Antibody substitutions against a DUF2007 domain-containing protein

A leucine in a loop of the target lies against a tryptophan and neighboring isoleucines of the starting antibody Fv, with acidic helices nearby. The target is a DUF2007 domain-containing protein from a hydrothermal vent metagenome. All structures and binding outcomes here are computed rather than measured.

Target sequence: MTKSPLFNILNSIMATRIRYIDLYSLSDDVDANIIENLLEDSDIPCLVNKFKMTSDGLDRTLPGDKDILVEEDQVEYARQVITDAIEQGLIKNGHFKA

Starting antibody: VH: EVQLVESGGGLVQPGGSLRLSCAASGFTSKILIIHWVRQAPGKGLEWVGWIIVGYGRTDYADSVKGRFTISADTSKNTAYLQMNSLRAEDTAVYYCARIYLGLDYWGQGTLVTVSS VL: DIQMTQSPSSLSASVGDRVTITCRASQDIRNSLAWYQQKPGKAPKLLIYSASSLQSGVPSRFSGSGSGTDFTLTISSLQPEDFATYYCQQSFNSPWTFGQGTKVEIK

Folding the sequences together gives this model.
Amino acid sequence: MTKSPLFNILNSIMATRIRYIDLYSLSDDVDANIIENLLEDSDIPCLVNKFKMTSDGLDRTLPGDKDILVEEDQVEYARQVITDAIEQGLIKNGHFKA
Amino acid sequence: EVQLVESGGGLVQPGGSLRLSCAASGFTSKILIIHWVRQAPGKGLEWVGWIIVGYGRTDYADSVKGRFTISADTSKNTAYLQMNSLRAEDTAVYYCARIYLGLDYWGQGTLVTVSS
Amino acid sequence: DIQMTQSPSSLSASVGDRVTITCRASQDIRNSLAWYQQKPGKAPKLLIYSASSLQSGVPSRFSGSGSGTDFTLTISSLQPEDFATYYCQQSFNSPWTFGQGTKVEIK
């Protein structure tokens, strides 16, 4: 009974969707970690999807591309962070998806 | 407090070697990228190279490739510039600087003089 | 390599003057251009990044403009502490390169 206010707060958070946009794709784990840390240092939350997708679904036995996803309202800022990293030579490979 | 402190400058003969240090402190970032920039007496600024601390990635100006090596000790947040086969034209004040949106933090520089 | 050409190499100005320094890149560098101030015996100080963004703590009399190949640093009303050498610098591609500098002297 006394946890009803907390439960309502948690439901409100769960009902508020934060849309993540698939922004950048690359194969190198080191580059992906560099990007993740650069975005975090810029206060940009990101998600990294690491599993290979095939026509039959997820294949955990094969290394796949890493997809970098960021919050919708930070896409342009994140694009600039990654673009600067590419231009400065900090990361080698990858391409924008959004 | 955020600081960059260079050390290790001095007088060296042509063909000699010298190692500079850049101690970084007070930085809370997960990525620390240190640049070396030099300035010959009475001249402008010249970029030398950079390192991503902890990742071992580097790049160099053509004028120093093969002679200079940038390294770092991640546990000490310290970058190093190993200078070999020194020439008179390497005489300069050597700065280290941190990159974020630009080179926003600079050390005070250390003088390297290459002379007989 | 991207060459950065500053103009003028030096200028003389009085306190209160509007000062304009230009920087030209040998190729399109978008907005990857920074401006630095350096006083004798001191390390450079970042003024402007991304061509037009004012660094924290820098007085608002400093402004940057331009994109592509042509860039301008403007000091709207020169102050005694602004007598220094100014450098532009591109961070578009390695190797990073600086302009040759512009010395601003008191008239």

Numbering is sequential along each chain. Antibody residues are marked VH or VL, and unmarked residues belong to the target. Each trial is made on, and compared with, the template, meaning the best design so far.

VH I33, in CDR-H1, rests against that loop leucine, L90. Assume VH I33→T were introduced. Is binding predicted to drop? Yes, it is predicted to drop sharply, and the template stays. The variant has no reliable modelled pose. Threonine is smaller and more polar, so it probably makes a poor partner for the leucine.

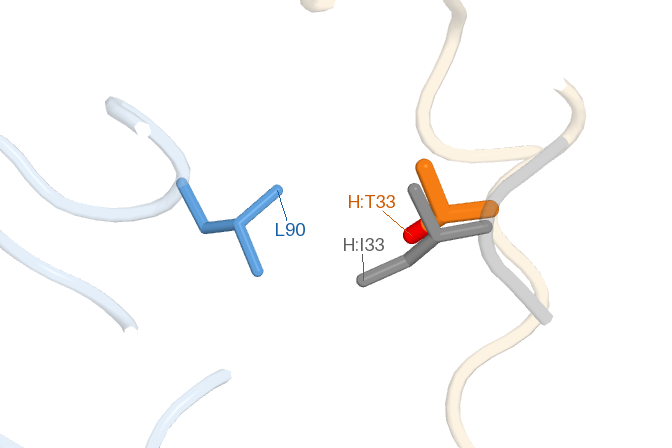
VH I33→T beside target L90, with the old side chain gray, the new one orange and target residues blue. Dashes in these pictures mark polar contacts in a single prediction; the text follows the consensus of the predictions, so the two can differ.

VH K30, in CDR-H1, lies against N37 and E40, forms a salt bridge with E40 and makes a backbone hydrogen bond to D41. Does VH K30→N improve or worsen predicted binding? It worsens it greatly and is discarded. No dependable pose emerges, but asparagine plausibly lacks the reach and positive charge that suit this acidic helix.

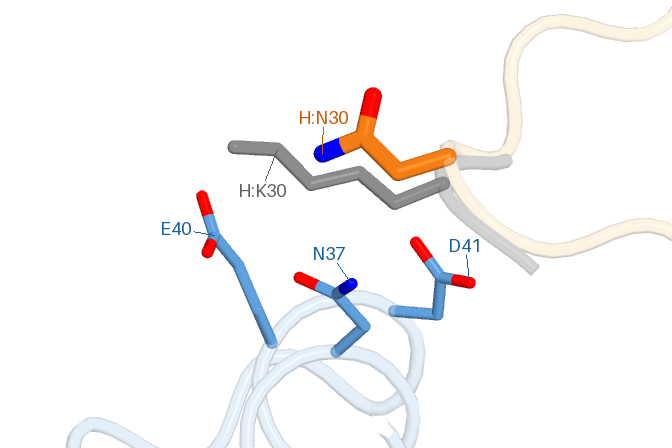
VH K30→N, laid onto the template's pose, with target N37, E40 and D41.

VH Y100, in CDR-H3, only grazes D41, S42 and Y77. Does VH Y100→F weaken or strengthen the modelled grip? It strengthens it and joins the template. Phenylalanine settles against D41, while VL R30 gains a salt bridge with D84 and VH I31 loses contact with N37. Shedding the hydroxyl may relieve an awkward fit and let the antibody sit a little differently.

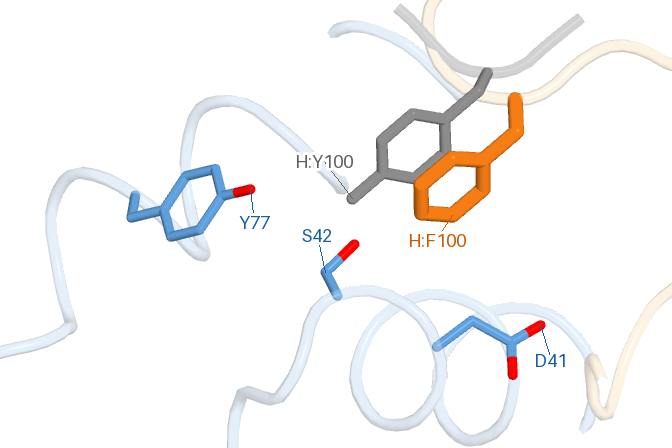
VH Y100→F with target D41, S42 and Y77.

In CDR-H2, VH Y55 lies over V30, N33 and I34 and hydrogen bonds to N33 and N37. VH R57 forms a salt bridge with D31 and a hydrogen bond to the L90 backbone, close to the like charge of K92. Would VH Y55→D with VH R57→I tighten or loosen the grip? The pair is predicted to loosen it severely and is dropped. The variant cannot be placed with confidence. Losing the ring and making the loop more negative near D31 could both hurt, and this trial cannot separate them.

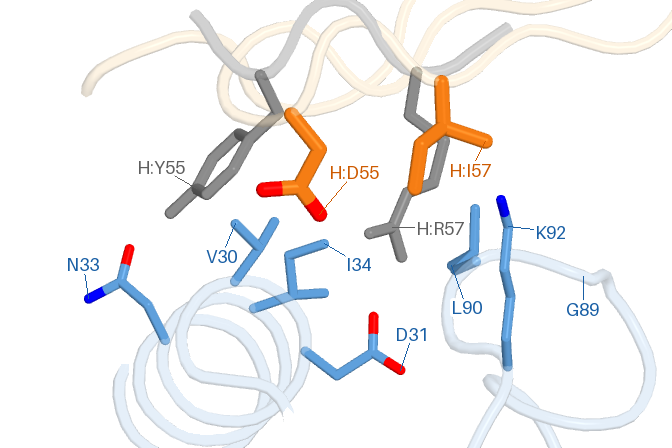
VH Y55→D and VH R57→I, laid onto the template's pose, with target residues including V30, D31, N33, I34 and L90.

VH Y55 thus keeps its contacts with V30, N33, I34 and N37. How does VH Y55→W alter the interaction? The predicted interaction is greatly diminished, so tyrosine stays. The pose is uncertain, but an aromatic ring alone seems insufficient: tryptophan is bulkier and lacks tyrosine's hydrogen-bonding hydroxyl.

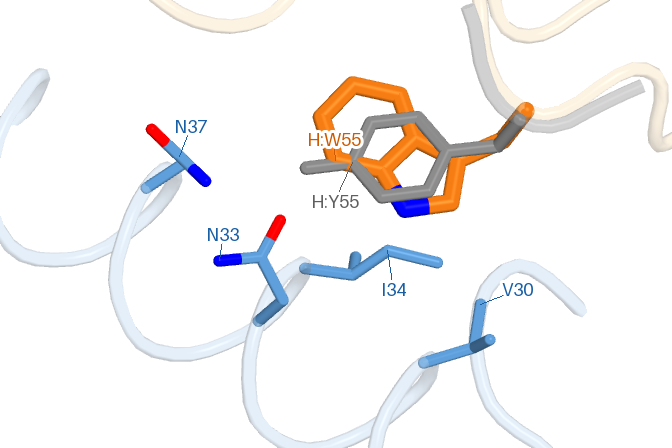
VH Y55→W with target V30, N33, I34 and N37.

VL S32, in CDR-L1, scarcely reaches D84 and E87. Assume VL S32→K were introduced. Is binding predicted to drop? No, it is predicted to rise, and lysine enters the template. It forms a salt bridge with D84, and VH I31 regains contact with N37. A long, positive side chain probably spans a gap to this acidic helix that serine cannot.

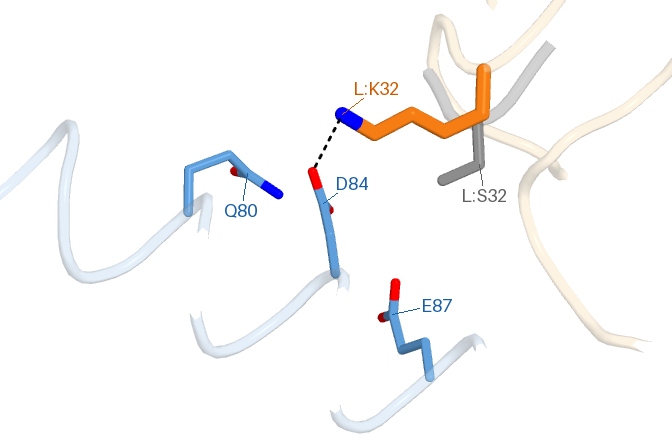
VL S32→K with target Q80, D84 and E87.

VH K30 now rests against N37, E40 and D41, keeping its backbone hydrogen bond to D41. Can you tell whether VH K30→T improves or worsens binding? It is predicted to worsen it greatly, so lysine stays. Threonine still touches N37 and E40, keeps the backbone bond and adds hydrogen bonds to D41 and the N37 backbone, but VH Y55 loses its bond to N33. Together with the asparagine result, this suggests that short polar groups cannot replace lysine's length and charge.

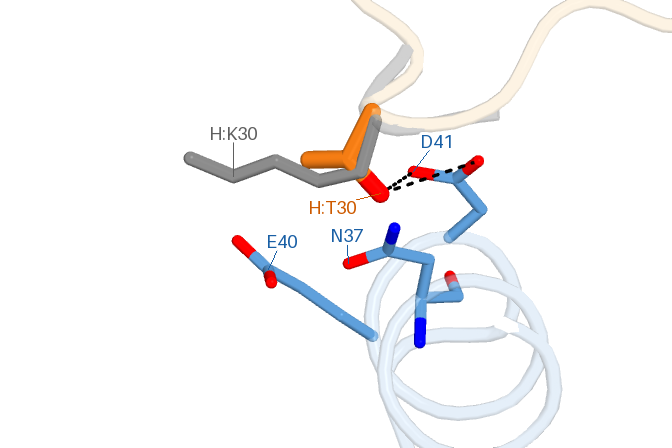
VH K30→T with target N37, E40 and D41.

VL S94, in CDR-L3, just brushes E87. Does VL S94→R weaken or strengthen the grip? Neither; the predicted grip is essentially unchanged, and the template keeps serine. Arginine also only brushes E87 and forms no salt bridge. Extra positive charge seems to offer little when it fails to engage a partner.

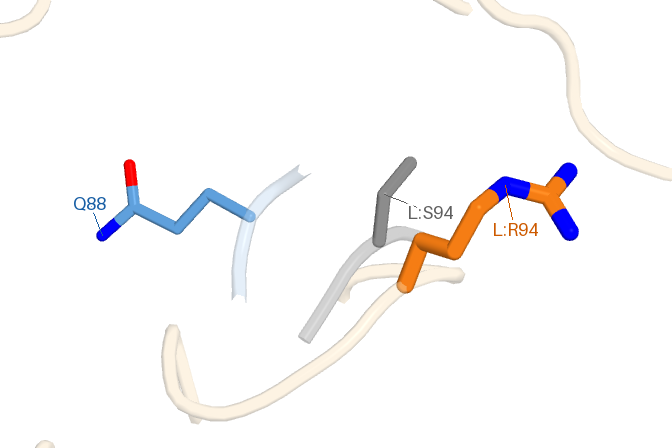
VL S94→R with target Q88.

VH R57 pairs with the charge of D31 and hydrogen bonds to the L90 backbone. Would VH R57→T tighten or loosen the grip? It is expected to loosen it severely and is set aside. Threonine makes neither bond and only skims G89. Arginine's long side chain and charged tip probably serve to hold the target's helix and loop at once.

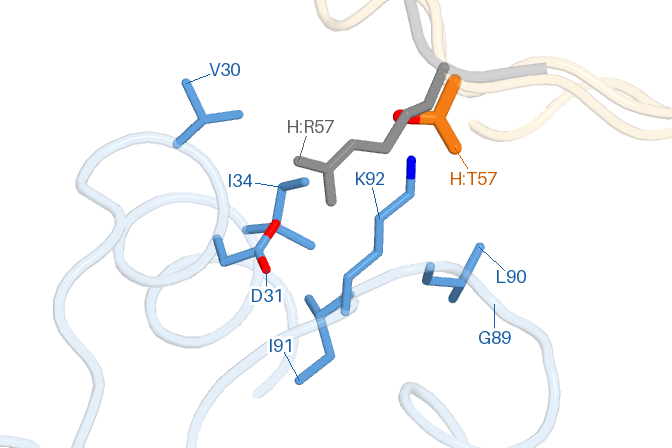
VH R57→T with target residues including D31, G89, L90 and K92.

VH Y55 still covers V30, N33 and I34, with hydrogen bonds to N33 and N37. How does VH Y55→L alter the interaction? The computed interaction is much diminished, and the template stands. No trustworthy pose is found. Leucine is hydrophobic but has neither a flat ring nor a hydroxyl, which suggests that nonpolar contact alone is insufficient here.

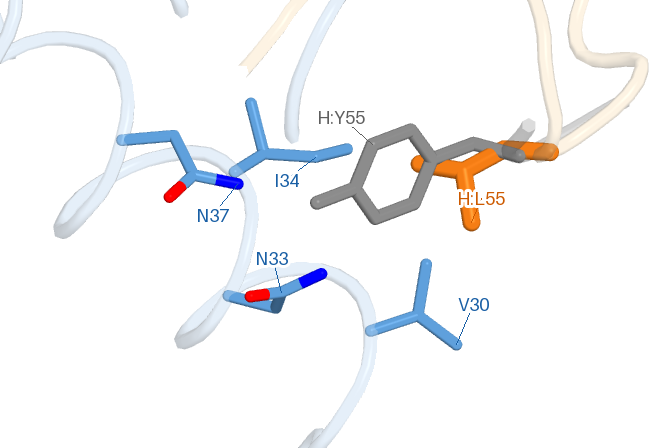
VH Y55→L with target V30, N33, I34 and N37.

VH I31, in CDR-H1, nestles among I34, N37 and L38 and makes a backbone hydrogen bond to D41. Assume VH I31→F were introduced. Is binding predicted to drop? Yes, steeply, so isoleucine is retained. The new contacts cannot be read reliably, but a large, rigid ring may not fit where the loop lies so close to the helix.

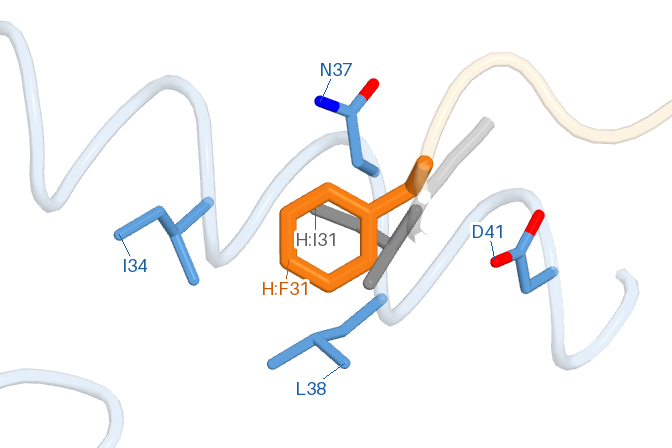
VH I31→F with target I34, N37, L38 and D41.

VH F100 leans on D41. Does VH F100→N improve or worsen binding? Neither; it looks neutral in the prediction, and phenylalanine stays. Asparagine makes no lasting contact with the target. The earlier gain at this position may therefore owe more to removing tyrosine than to phenylalanine's contact with D41.

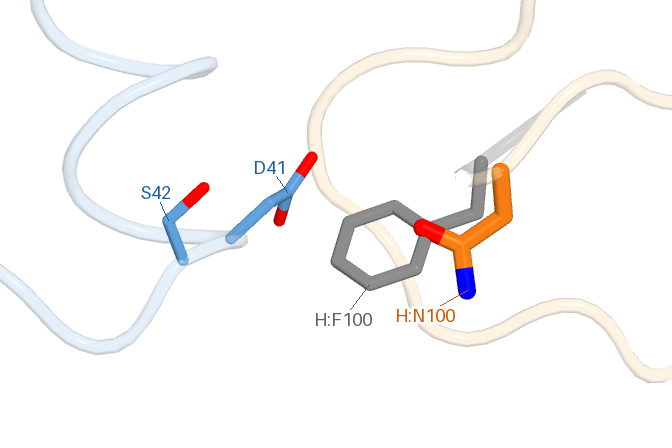
VH F100→N with target D41 and S42.

In CDR-L3, VL S91 makes a backbone hydrogen bond to Q88, and VL W96 presses against the same residue. Does VL S91→T with VL W96→V weaken or strengthen the grip? The pair strengthens the predicted grip, and both substitutions enter the template. Threonine keeps the backbone bond, while valine has no persistent target contact. These contacts do not explain the gain, and neither substitution can be credited alone.

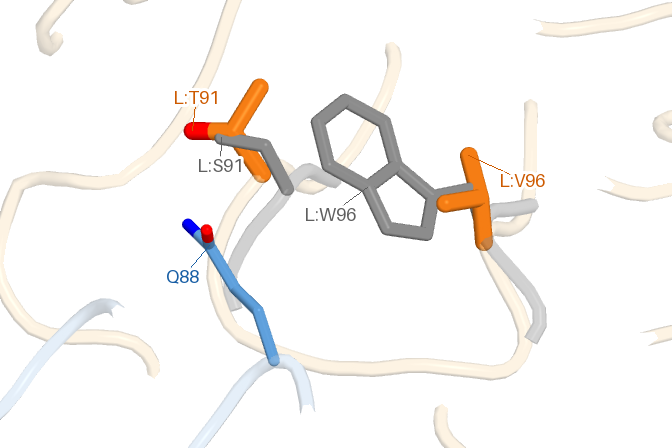
VL S91→T and VL W96→V with target Q88.

VL K32 holds a salt bridge with D84. Would VL K32→R tighten or loosen the grip? Neither, according to the prediction, so lysine remains. Arginine forms the same bridge, suggesting that either long, positive side chain can serve.

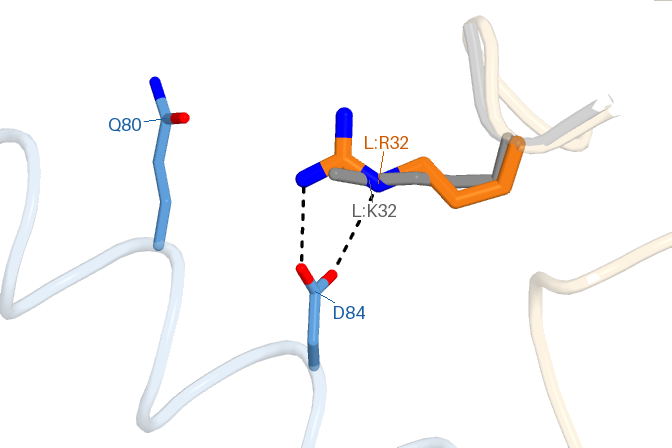
VL K32→R with target Q80 and D84.

With VL K32 still paired with D84, how does VL K32→S alter the interaction? The predicted interaction is diminished, and the template keeps lysine. Serine loses the bridge and hardly reaches D84. This reversal supports the inference that the charge pair underlies lysine's advantage.

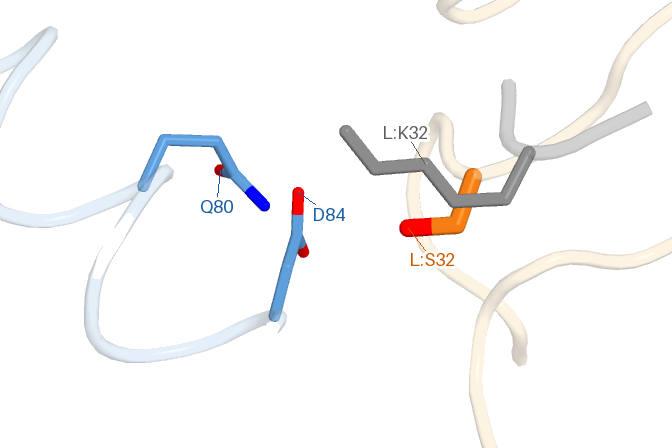
VL K32→S with target Q80 and D84.

VH Y55 sits on V30, N33 and I34 and bonds to N33 and N37, while VL K32 bridges to D84. Assume VH Y55→S and VL K32→R were introduced together. Is binding predicted to drop? Yes, by a wide margin, and neither is kept. The modelled pose is unreliable. Because VL K32→R alone looks neutral on this template, the loss of tyrosine is the likely cause. Serine has a hydroxyl, but no ring to carry it outward or cover the helix.

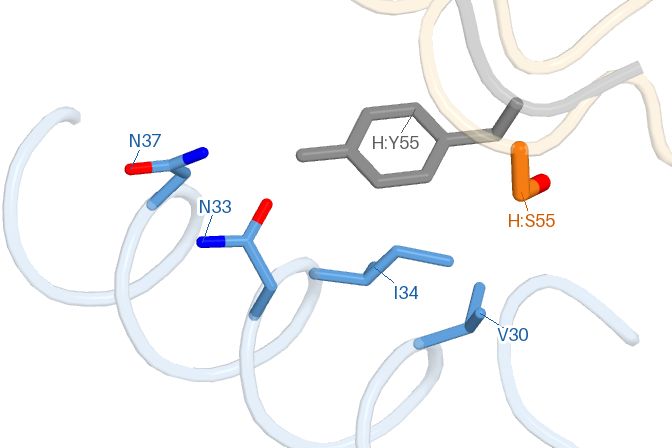
VH Y55→S, laid onto the template's pose, with target V30, N33, I34 and N37.

The best design overall carries VH Y100→F, VL S32→K, VL S91→T and VL W96→V. It is predicted to bind far better than the starting antibody, and its interface is modelled with confidence.

Final antibody: VH: EVQLVESGGGLVQPGGSLRLSCAASGFTSKILIIHWVRQAPGKGLEWVGWIIVGYGRTDYADSVKGRFTISADTSKNTAYLQMNSLRAEDTAVYYCARIFLGLDYWGQGTLVTVSS VL: DIQMTQSPSSLSASVGDRVTITCRASQDIRNKLAWYQQKPGKAPKLLIYSASSLQSGVPSRFSGSGSGTDFTLTISSLQPEDFATYYCQQTFNSPVTFGQGTKVEIK

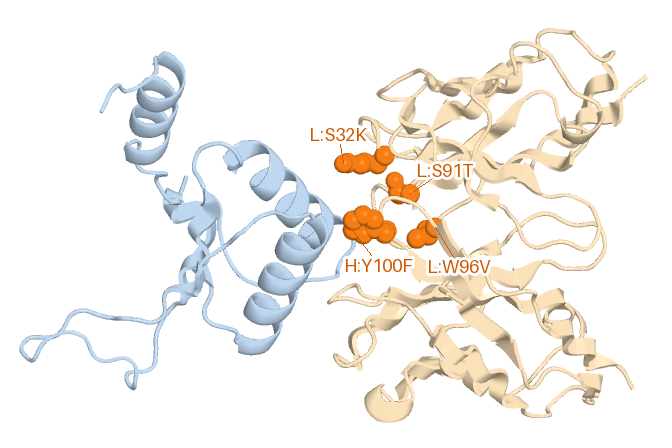
The whole final complex, with the target pale blue, the antibody pale orange and the side chains that differ from the start as orange spheres.

Along the target surface from V30 to D41, the predictions favor a long, positive lysine at VH 30, a compact, hydrophobic isoleucine at VH 31 and tyrosine at VH 55, with both its ring and its hydroxyl. They favor arginine at VH 57 to link D31 with the L90 backbone, and a hydrophobic partner for L90 at VH 33. VH W50 and VH I52 also meet that leucine, though no trial tests them.

On the helix bearing D84, E87 and Q88, the predictions favor lysine or arginine at VL 32, alongside the untested contacts of VL R30 and VL F92. Threonine at VL 91 and valine at VL 96 are favored as a pair. At VH 100, phenylalanine and asparagine look comparable, with tyrosine less suitable, and positive charge at VL 94 brings no predicted gain. The changes to avoid, by these predictions, are shortening and neutralizing VH K30, VH R57 or VL K32, making VH I33 polar, putting a bulky ring at VH 31 and replacing VH Y55.